# Substitutions in a nanobody against an Arenibacter heavy-metal-associated domain-containing protein

Target, the heavy-metal-associated domain-containing protein from Arenibacter: MRSREYGIILKLRRMKARAKLENLNCNADKQIIIRNLSRIMNVRVLEVNIETSTINFLYSTSVVFEEAQRELWRIGFPIKACSISGFEQNHPNKEIRVEMA

Starting nanobody, numbered sequentially along the chain: QVQLVEYGGGSVQAGGYLRLSCVASGSTSSIYLMGWYRQAPGKERELVASINNRGSTMYADSVKGRFTISRDNAKNTVYLQMNSLKPEDTAVYYCAALLLDSDSDFYWGQGTQVTVSS

Modelled complex:
Amino acid sequence: MRSREYGIILKLRRMKARAKLENLNCNADKQIIIRNLSRIMNVRVLEVNIETSTINFLYSTSVVFEEAQRELWRIGFPIKACSISGFEQNHPNKEIRVEMA
Amino acid sequence: QVQLVEYGGGSVQAGGYLRLSCVASGSTSSIYLMGWYRQAPGKERELVASINNRGSTMYADSVKGRFTISRDNAKNTVYLQMNSLKPEDTAVYYCAALLLDSDSDFYWGQGTQVTVSS
């Protein structure tokens, strides 16, 4: 049995981002965020929390994260701070710094 | 459905100013966000400024301090005051709107040309 199948499964682990957003103040904001991010391949929104102005989402690669970040910026919710778990430290995302919520 | 019509484009010398307006019509009560994008030849369309239905604004770094977006909700109109214009501001400027109750895509105007000569 090739261990490559196990290695492929393990390498498909998704990364988790917890991001603080500007402008997230009401349920309409939350609906817009969920609708627009859910269209991105390999992004899964776990939670949008109005009280803390945060979003938790899963993503597969740094390129997919950058796509989610650009979409959030496009619709008016720039990421101000971000904590990433299970993700490689060397991802080139200059707009994001690790912050524990 | 929403229709967007841009006004105010034209040609000016560097250091000059222009004011764009975008009038929205149709189902305007569901507009969540309006903004301005621009596209120079051979480049991707990029956000210039946006304003949501509560007045929160965003600006591209390249225009901060020079451009101001504002909104007149009674007229369903958004304005872009463009000061200290530079040749790199030359582009087609498009009005965009995002609605709460339709698909996720922006509605777009047909665009207005802004040309800044040195």
């Amino acid at each position: 049995m090739r261990s490559r199948e196990y290695g492929i499964i393990l390498k498909l682990r998704r990364m988790k981002a917890r991001a603080k957003l500007e402008n997230l103040n009401c349920n309409a904001d939350k609906q817009i965020i969920i609708r627009n991010l859910s269209r991105i391949m390999n992004v899964r929104v776990l939670e949008v929390n109005i009280e803390t102005s945060t979003i938790n989402f899963l993503y597969s690669t740094s390129v997919v994260f950058e796509e989610a970040q650009r979409e959030l910026w496009r619709i008016g919710f720039p990421i101000k701070a971000c904590s990433i778990s299970g993700f490689e430290q060397n991802h080139p995302n200059k707009e994001i710094r690790v912050e524990m919520a | 459905q929403v229709q967007l019509v841009e006004y105010g484009g034209g040609s000016v010398q560097a250091g000059g100013y222009l004011r764009l307006s975008c009038v929205a019509s149709g189902s305007t009560s569901s507009i969540y966000l309006m903004g301005w994008y621009r596209q120079a030849p051979g480049k991707e369309r990029e956000l210039v400024a946006s304003i949501n239905n509560r007045g929160s604004t965003m600006y591209a770094d390249s225009v901060k301090g020079r451009f101001t977006i504002s909104r007149d909700n009674a007229k369903n109109t958004v304005y872009l005051q463009m000061n200290s214009l530079k040749p790199e501001d030359t582009a087609v400027y498009y009005c965009a709107a995002l609605l709460l109750d339709s698909d996720s895509d922006f509605y777009w105007g047909q665009g207005t040309q802004v040309t800044v000569s040195s």

All structures and changes in binding described here are computational predictions, not experimental observations.

## S102F/D105E

In the binder's CDR3, the S102 backbone hydrogen-bonds to target R35, and D105 forms a salt bridge with target R39. Predicted binding is weaker for the double mutant, and it cannot be docked reliably. Glutamate keeps the charge, so its extra length or the bulky phenylalanine could be responsible.

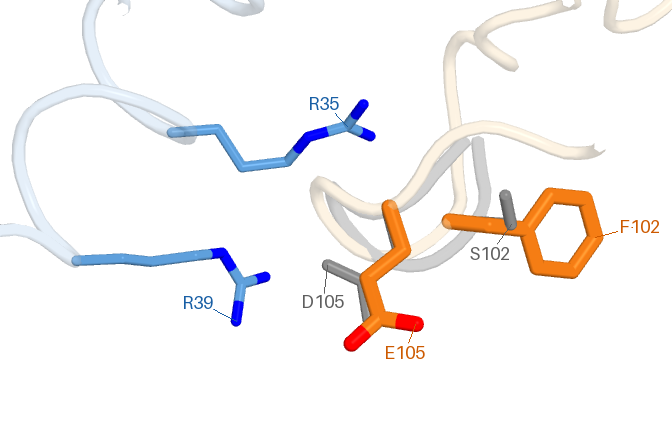
S102F/D105E near target R35 and R39, with old side chains gray, new ones orange and target residues blue. The close-ups each come from a single predicted structure, whose polar contacts are dashed; some don't hold up in repeat predictions, and the text doesn't count them.

## L100I

L100, in CDR3, rests against target I32 and hydrogen-bonds through its backbone to target R35. The mutant is level with the starting design by the score. Isoleucine only grazes those residues, suggesting that close packing here matters little.

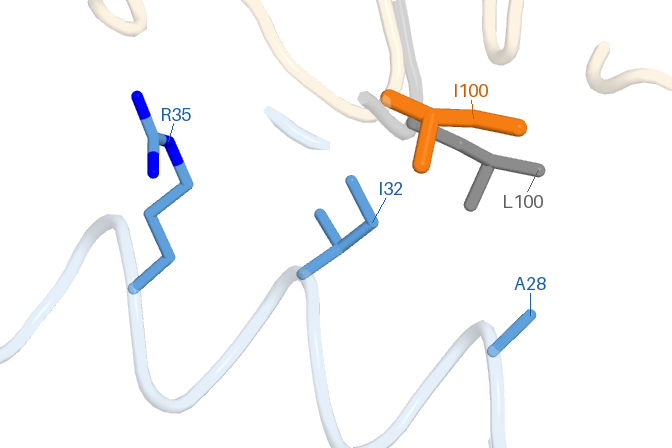
L100I beside target A28, I32 and R35.

## D105I

Isoleucine replaces the aspartate that pairs with target R39. This mutant underperforms in silico, and its placement is uncertain. A hydrophobic side chain is probably a poor neighbor for a charged arginine.

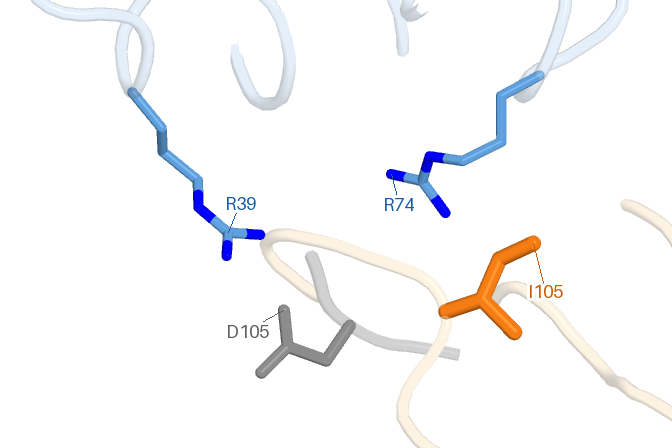
D105I overlaid on the earlier design's pose, with target R39 and R74.

## S102T

This substitution adds a methyl group to the serine whose backbone binds target R35. Predicted binding is essentially unchanged. T102 keeps the backbone bond, but the salt bridge from binder D105 to target R39 disappears, so that pairing may be dispensable.

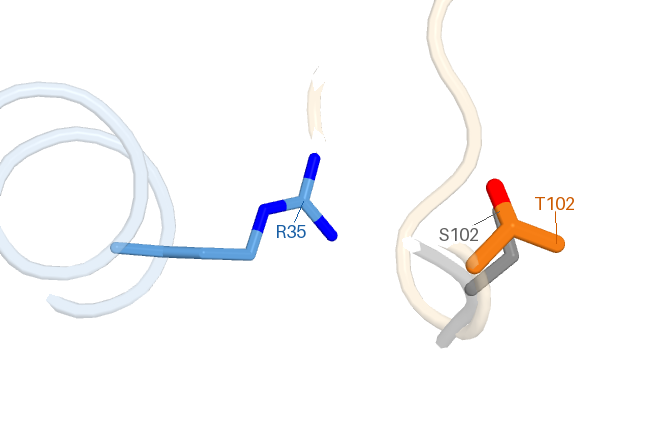
S102T next to target R35.

## F106H

The CDR3 residue F106 lies against target R74. Histidine here is expected to reduce affinity, and no dependable complex emerges. Its smaller, more polar ring may cover the arginine less well.

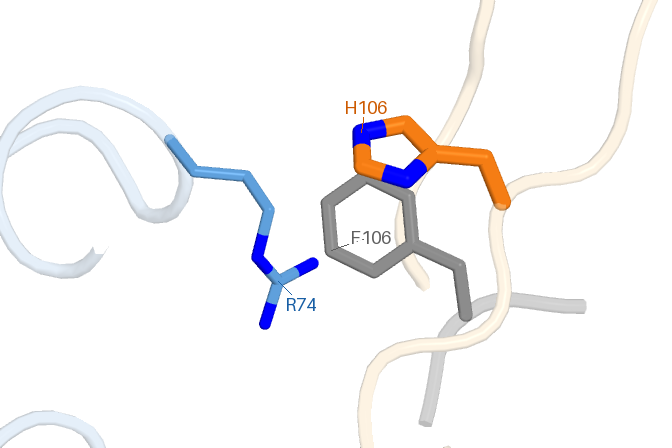
F106H with target R74.

## L98Q/S104D

In CDR3, L98 contacts target I32 and I75, while S104 hydrogen-bonds to target R35 and R39 and leans on the latter. The mutant is inferior by the score, with an unresolved binding mode. Losing hydrophobic contact at 98 could outweigh any attraction between aspartate and the arginines, though neither substitution is tested alone.

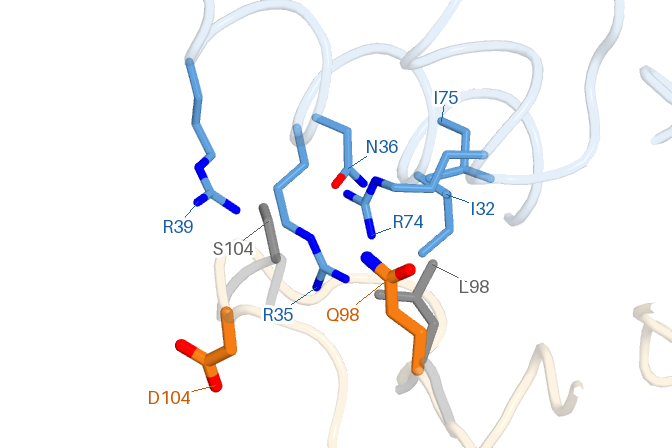
L98Q/S104D laid onto the earlier pose, among target I32, R35, R39 and I75.

## R54S/F106I

R54, in CDR2, forms a salt bridge with target D29 and a hydrogen bond to the backbone of target N23; F106 covers target R74. Predicted binding is much weaker, and the model finds no convincing arrangement. Serine may be too short to reach D29, and isoleucine lacks a flat aromatic face for R74.

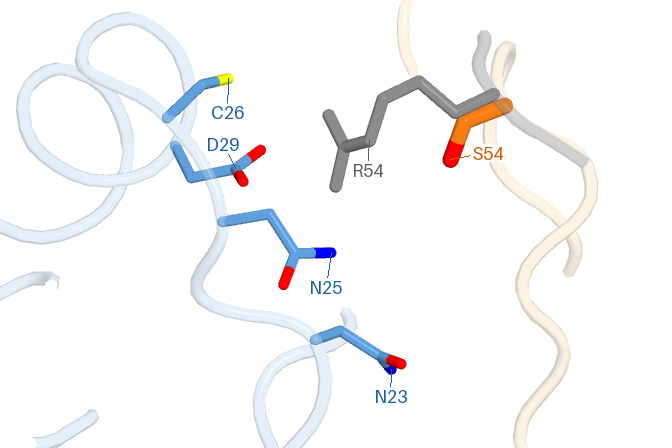
R54S near target N23, N25, C26 and D29.

## L100Y

Tyrosine replaces the leucine that touches target I32 and R35. The mutant underperforms the starting design in silico and cannot be placed with confidence. A broad, rigid ring may fit poorly against this helical surface.

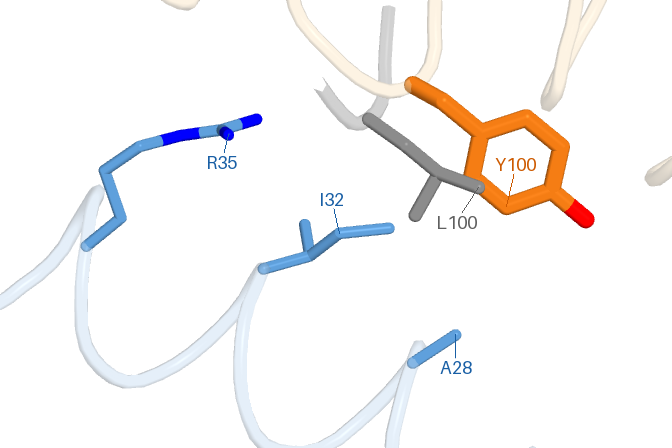
L100Y facing target A28, I32 and R35.

## D105Q

The acidic partner of target R39 becomes a neutral amide. This is expected to reduce affinity greatly, and the docking is unreliable. Since S102T loses the salt bridge harmlessly, aspartate may instead matter for loop shape or for general charge balance near the target's arginines.

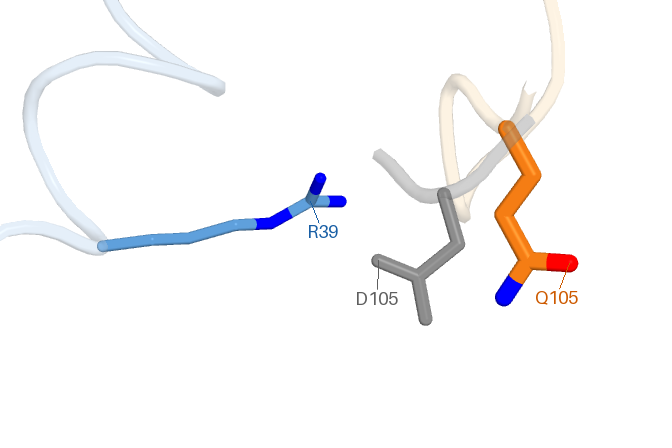
D105Q beside target R39.

## R54T/L100K

These substitutions alter R54, which binds target N23 and D29, and L100, which meets target I32 and R35. By the score the mutant is far inferior, and it has no settled pose. Threonine may fall short of D29, or lysine may be repelled by R35.

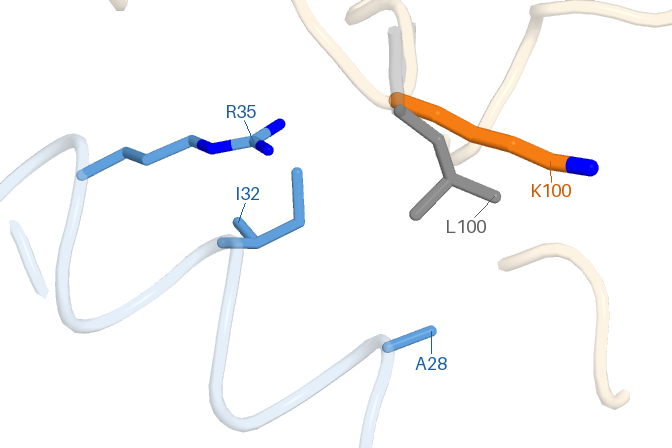
L100K near target A28, I32 and R35.

## R54H

Histidine alone replaces the arginine that engages target D29 and the N23 backbone. Predicted binding is stronger, making this the best design so far. H54 hydrogen-bonds to D29, without the salt bridge or the N23 bond. A compact ring may satisfy the aspartate at less cost in flexibility than a long arginine.

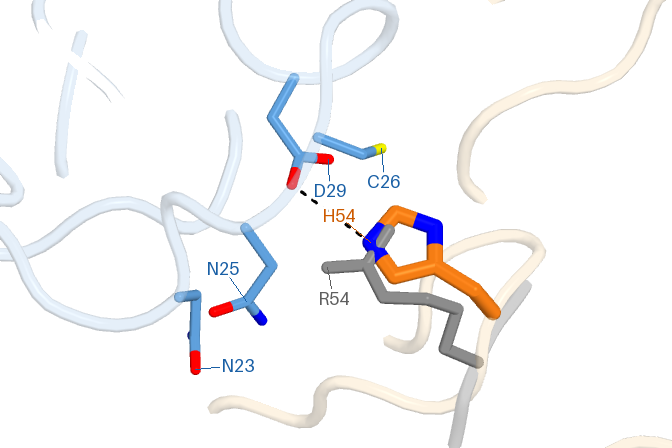
R54H with target N23, N25, C26 and D29.

## L33N/S104T

In the R54H design, L33 of CDR1 contacts target I75. S104 hydrogen-bonds to target R35, makes backbone bonds with target N36 and R39, and rests on R39. The mutant underperforms badly in silico and yields no trustworthy complex. Asparagine may suit the hydrophobic I75 poorly, while branched threonine could constrain CDR3.

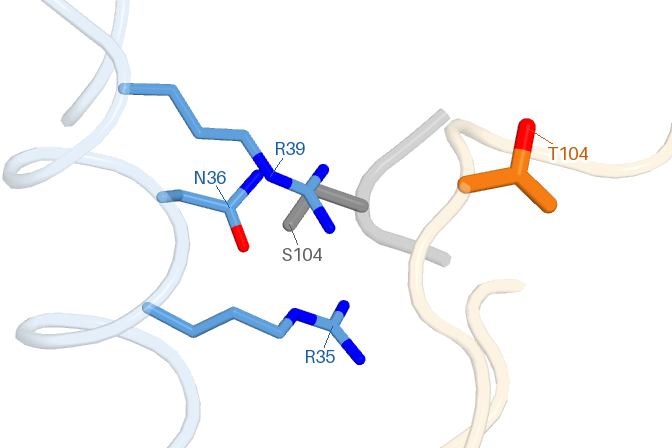
S104T among target R35, N36 and R39.

## L100A

L100, whose contact is now with target I32, is trimmed to alanine. The substitution is expected to enhance affinity and joins R54H in the best design so far. The A100 backbone bonds to target R35, while binder S104 loses its bond to R35 and its backbone bond to target N36. The loop may settle differently, but these contacts do not clearly explain the gain.

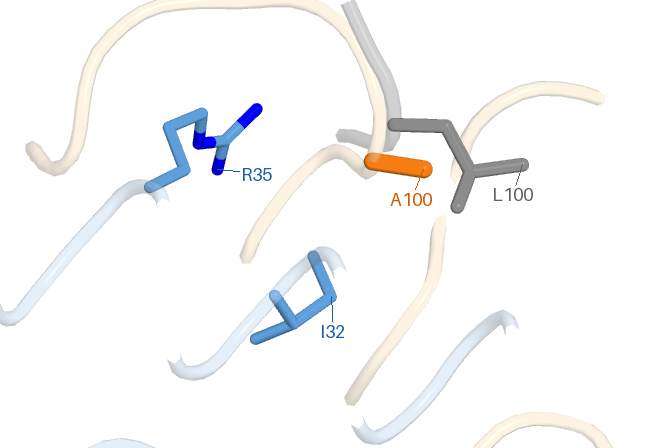
L100A next to target I32 and R35.

## L33W

Tryptophan replaces the CDR1 leucine lying against target I75. Predicted binding is far weaker than for R54H/L100A, and the pose is doubtful. The site probably has too little room for an indole ring.

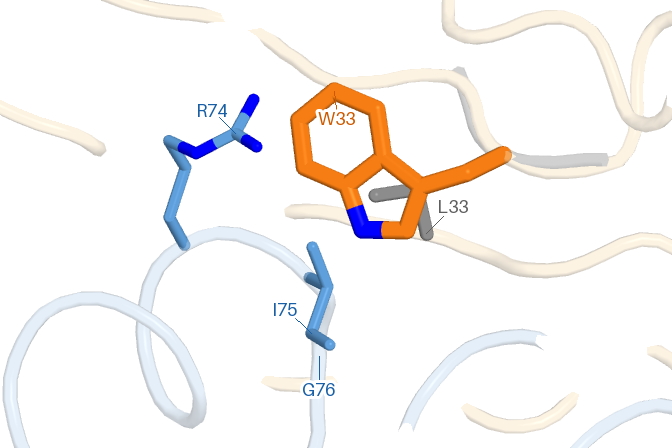
L33W superimposed on the earlier pose, with target R74, I75 and G76.

## L98F/S104Q

L98 now touches target I75. S104 hydrogen-bonds to target N36 and R39, rests on R39, and makes a backbone bond with target R74. This mutant is markedly inferior by the score, with no reliable placement. Both side chains grow, so either could crowd the interface.

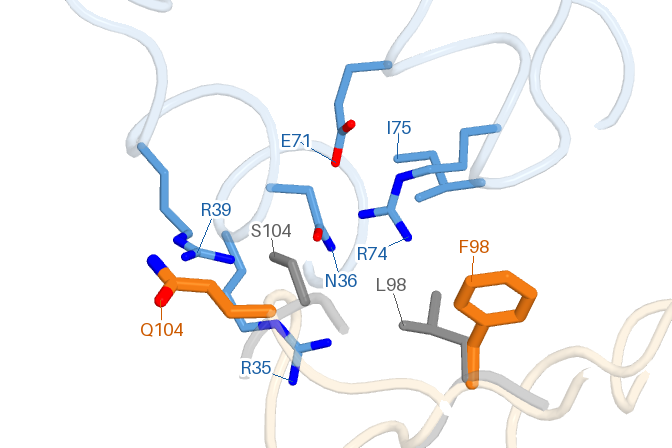
L98F/S104Q laid onto the earlier pose, near target N36, R39, R74 and I75.

## M58V/S104G

M58, in CDR2, sits on target W73, G76 and P78, while S104 engages target N36, R39 and R74. The mutant outperforms R54H/L100A in silico by a wide margin and becomes the best design so far.

V58 keeps the same partners, and G104 retains only the backbone bond to R74. New backbone bonds run from binder D101 to target R35 and from binder S102 and D103 to target R39, while A100 loses its bond to R35. Glycine may let the loop turn its backbone toward the arginines, and valine may fill its patch more snugly. Their separate contributions are unknown.

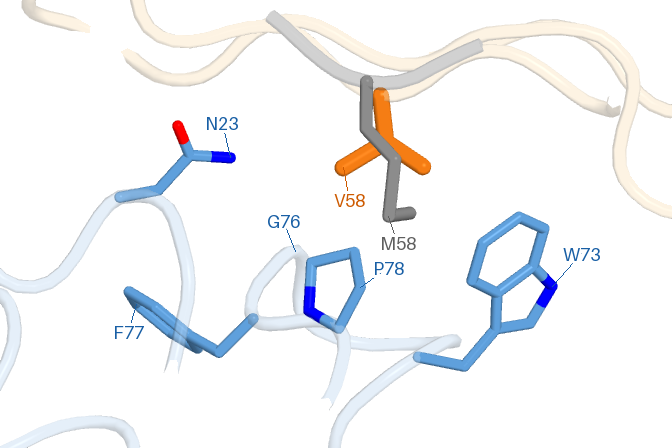
M58V against target W73, G76, F77 and P78.

## Y32Q

Binder Y32, in CDR1, hydrogen-bonds to target D29 and lies against target I32 and F77. Glutamine is expected to reduce affinity sharply relative to the best design so far, and leaves the pose undetermined. It can still hydrogen-bond, so the missing aromatic ring is the likelier cause.

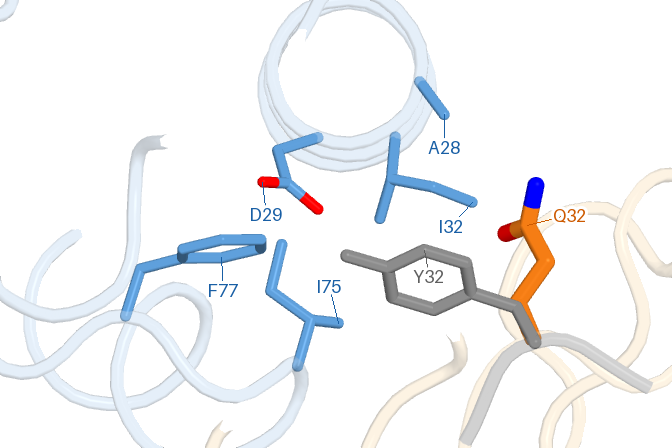
Y32Q overlaid on the earlier pose, with target D29, I32 and F77.

## Y32K/V58W

This mutant changes Y32, the partner of target D29, I32 and F77, and V58, which rests on target W73, G76 and P78. Predicted binding is much weaker, and no credible complex forms. Lysine could pair with D29 but lacks the ring, and tryptophan may overfill the patch at 58.

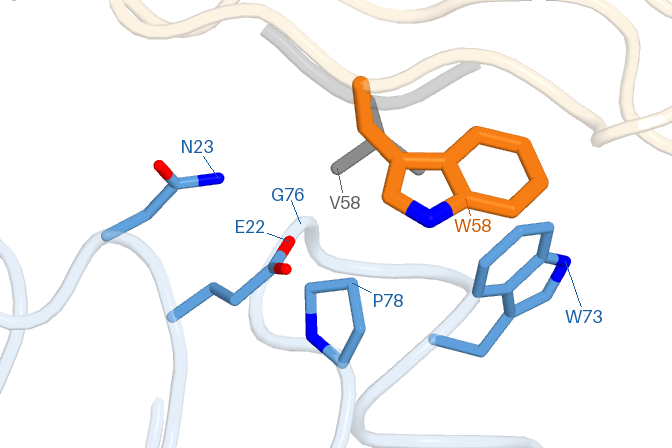
V58W laid onto the earlier pose, near target W73, G76 and P78.

## A100M

By now A100 only brushes target I32 and R35. Methionine makes no appreciable difference by the score, so alanine stays. M100 merely skims target A28, I32 and R35, perhaps bending away as tyrosine cannot.

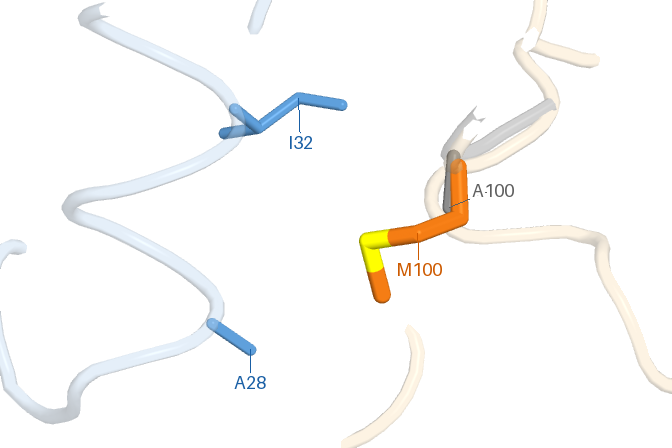
A100M beside target A28 and I32.

## What this target wants from a binder

The best design overall carries R54H/M58V/L100A/S104G. It has a confidently modelled interface and is far superior to the start by the score.

Final sequence: QVQLVEYGGGSVQAGGYLRLSCVASGSTSSIYLMGWYRQAPGKERELVASINNHGSTVYADSVKGRFTISRDNAKNTVYLQMNSLKPEDTAVYYCAALLADSDGDFYWGQGTQVTVSS

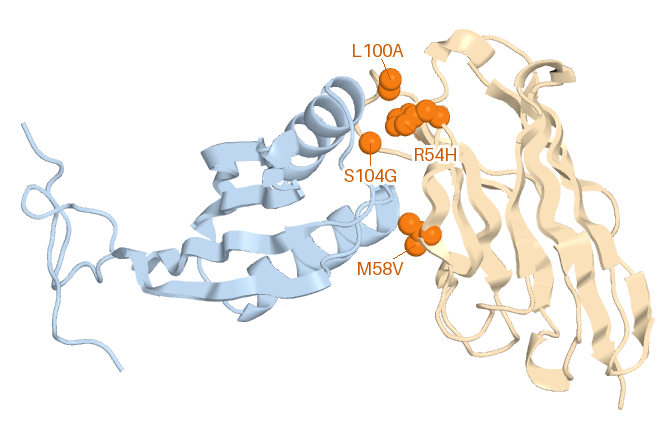
The final complex, with the target pale blue, the binder pale orange and the substituted side chains as orange spheres.

The predictions favor hydrophobic contact across the target's I32 and its W73 to P78 stretch. Binder Y32 supplies an aromatic ring for I32 and F77, leucines at 33 and 98 meet I75, and F106 covers R74. V58 and the unvaried framework residue L47 rest on W73. Target D29 is best served by hydrogen bonds from binder Y32 and H54, with no salt bridge needed.

For target R35, R39 and R74, the predictions favor backbone bonds from binder residues 101 to 104, with glycine at 104 as tested alongside V58. Position 102 tolerates serine or threonine, and 100 suits alanine or methionine. Aspartate is preferred at 105, although it makes no clear contact in the final model.

The predictions disfavor glutamine at binder position 32, tryptophan at 33, tyrosine at 100, isoleucine or glutamine at 105, and histidine at 106. With less certainty, because they appear only in double mutants, they also argue against polar residues at 33 and 98, very short side chains at 54, and extra bulk at 58, 98 and 104.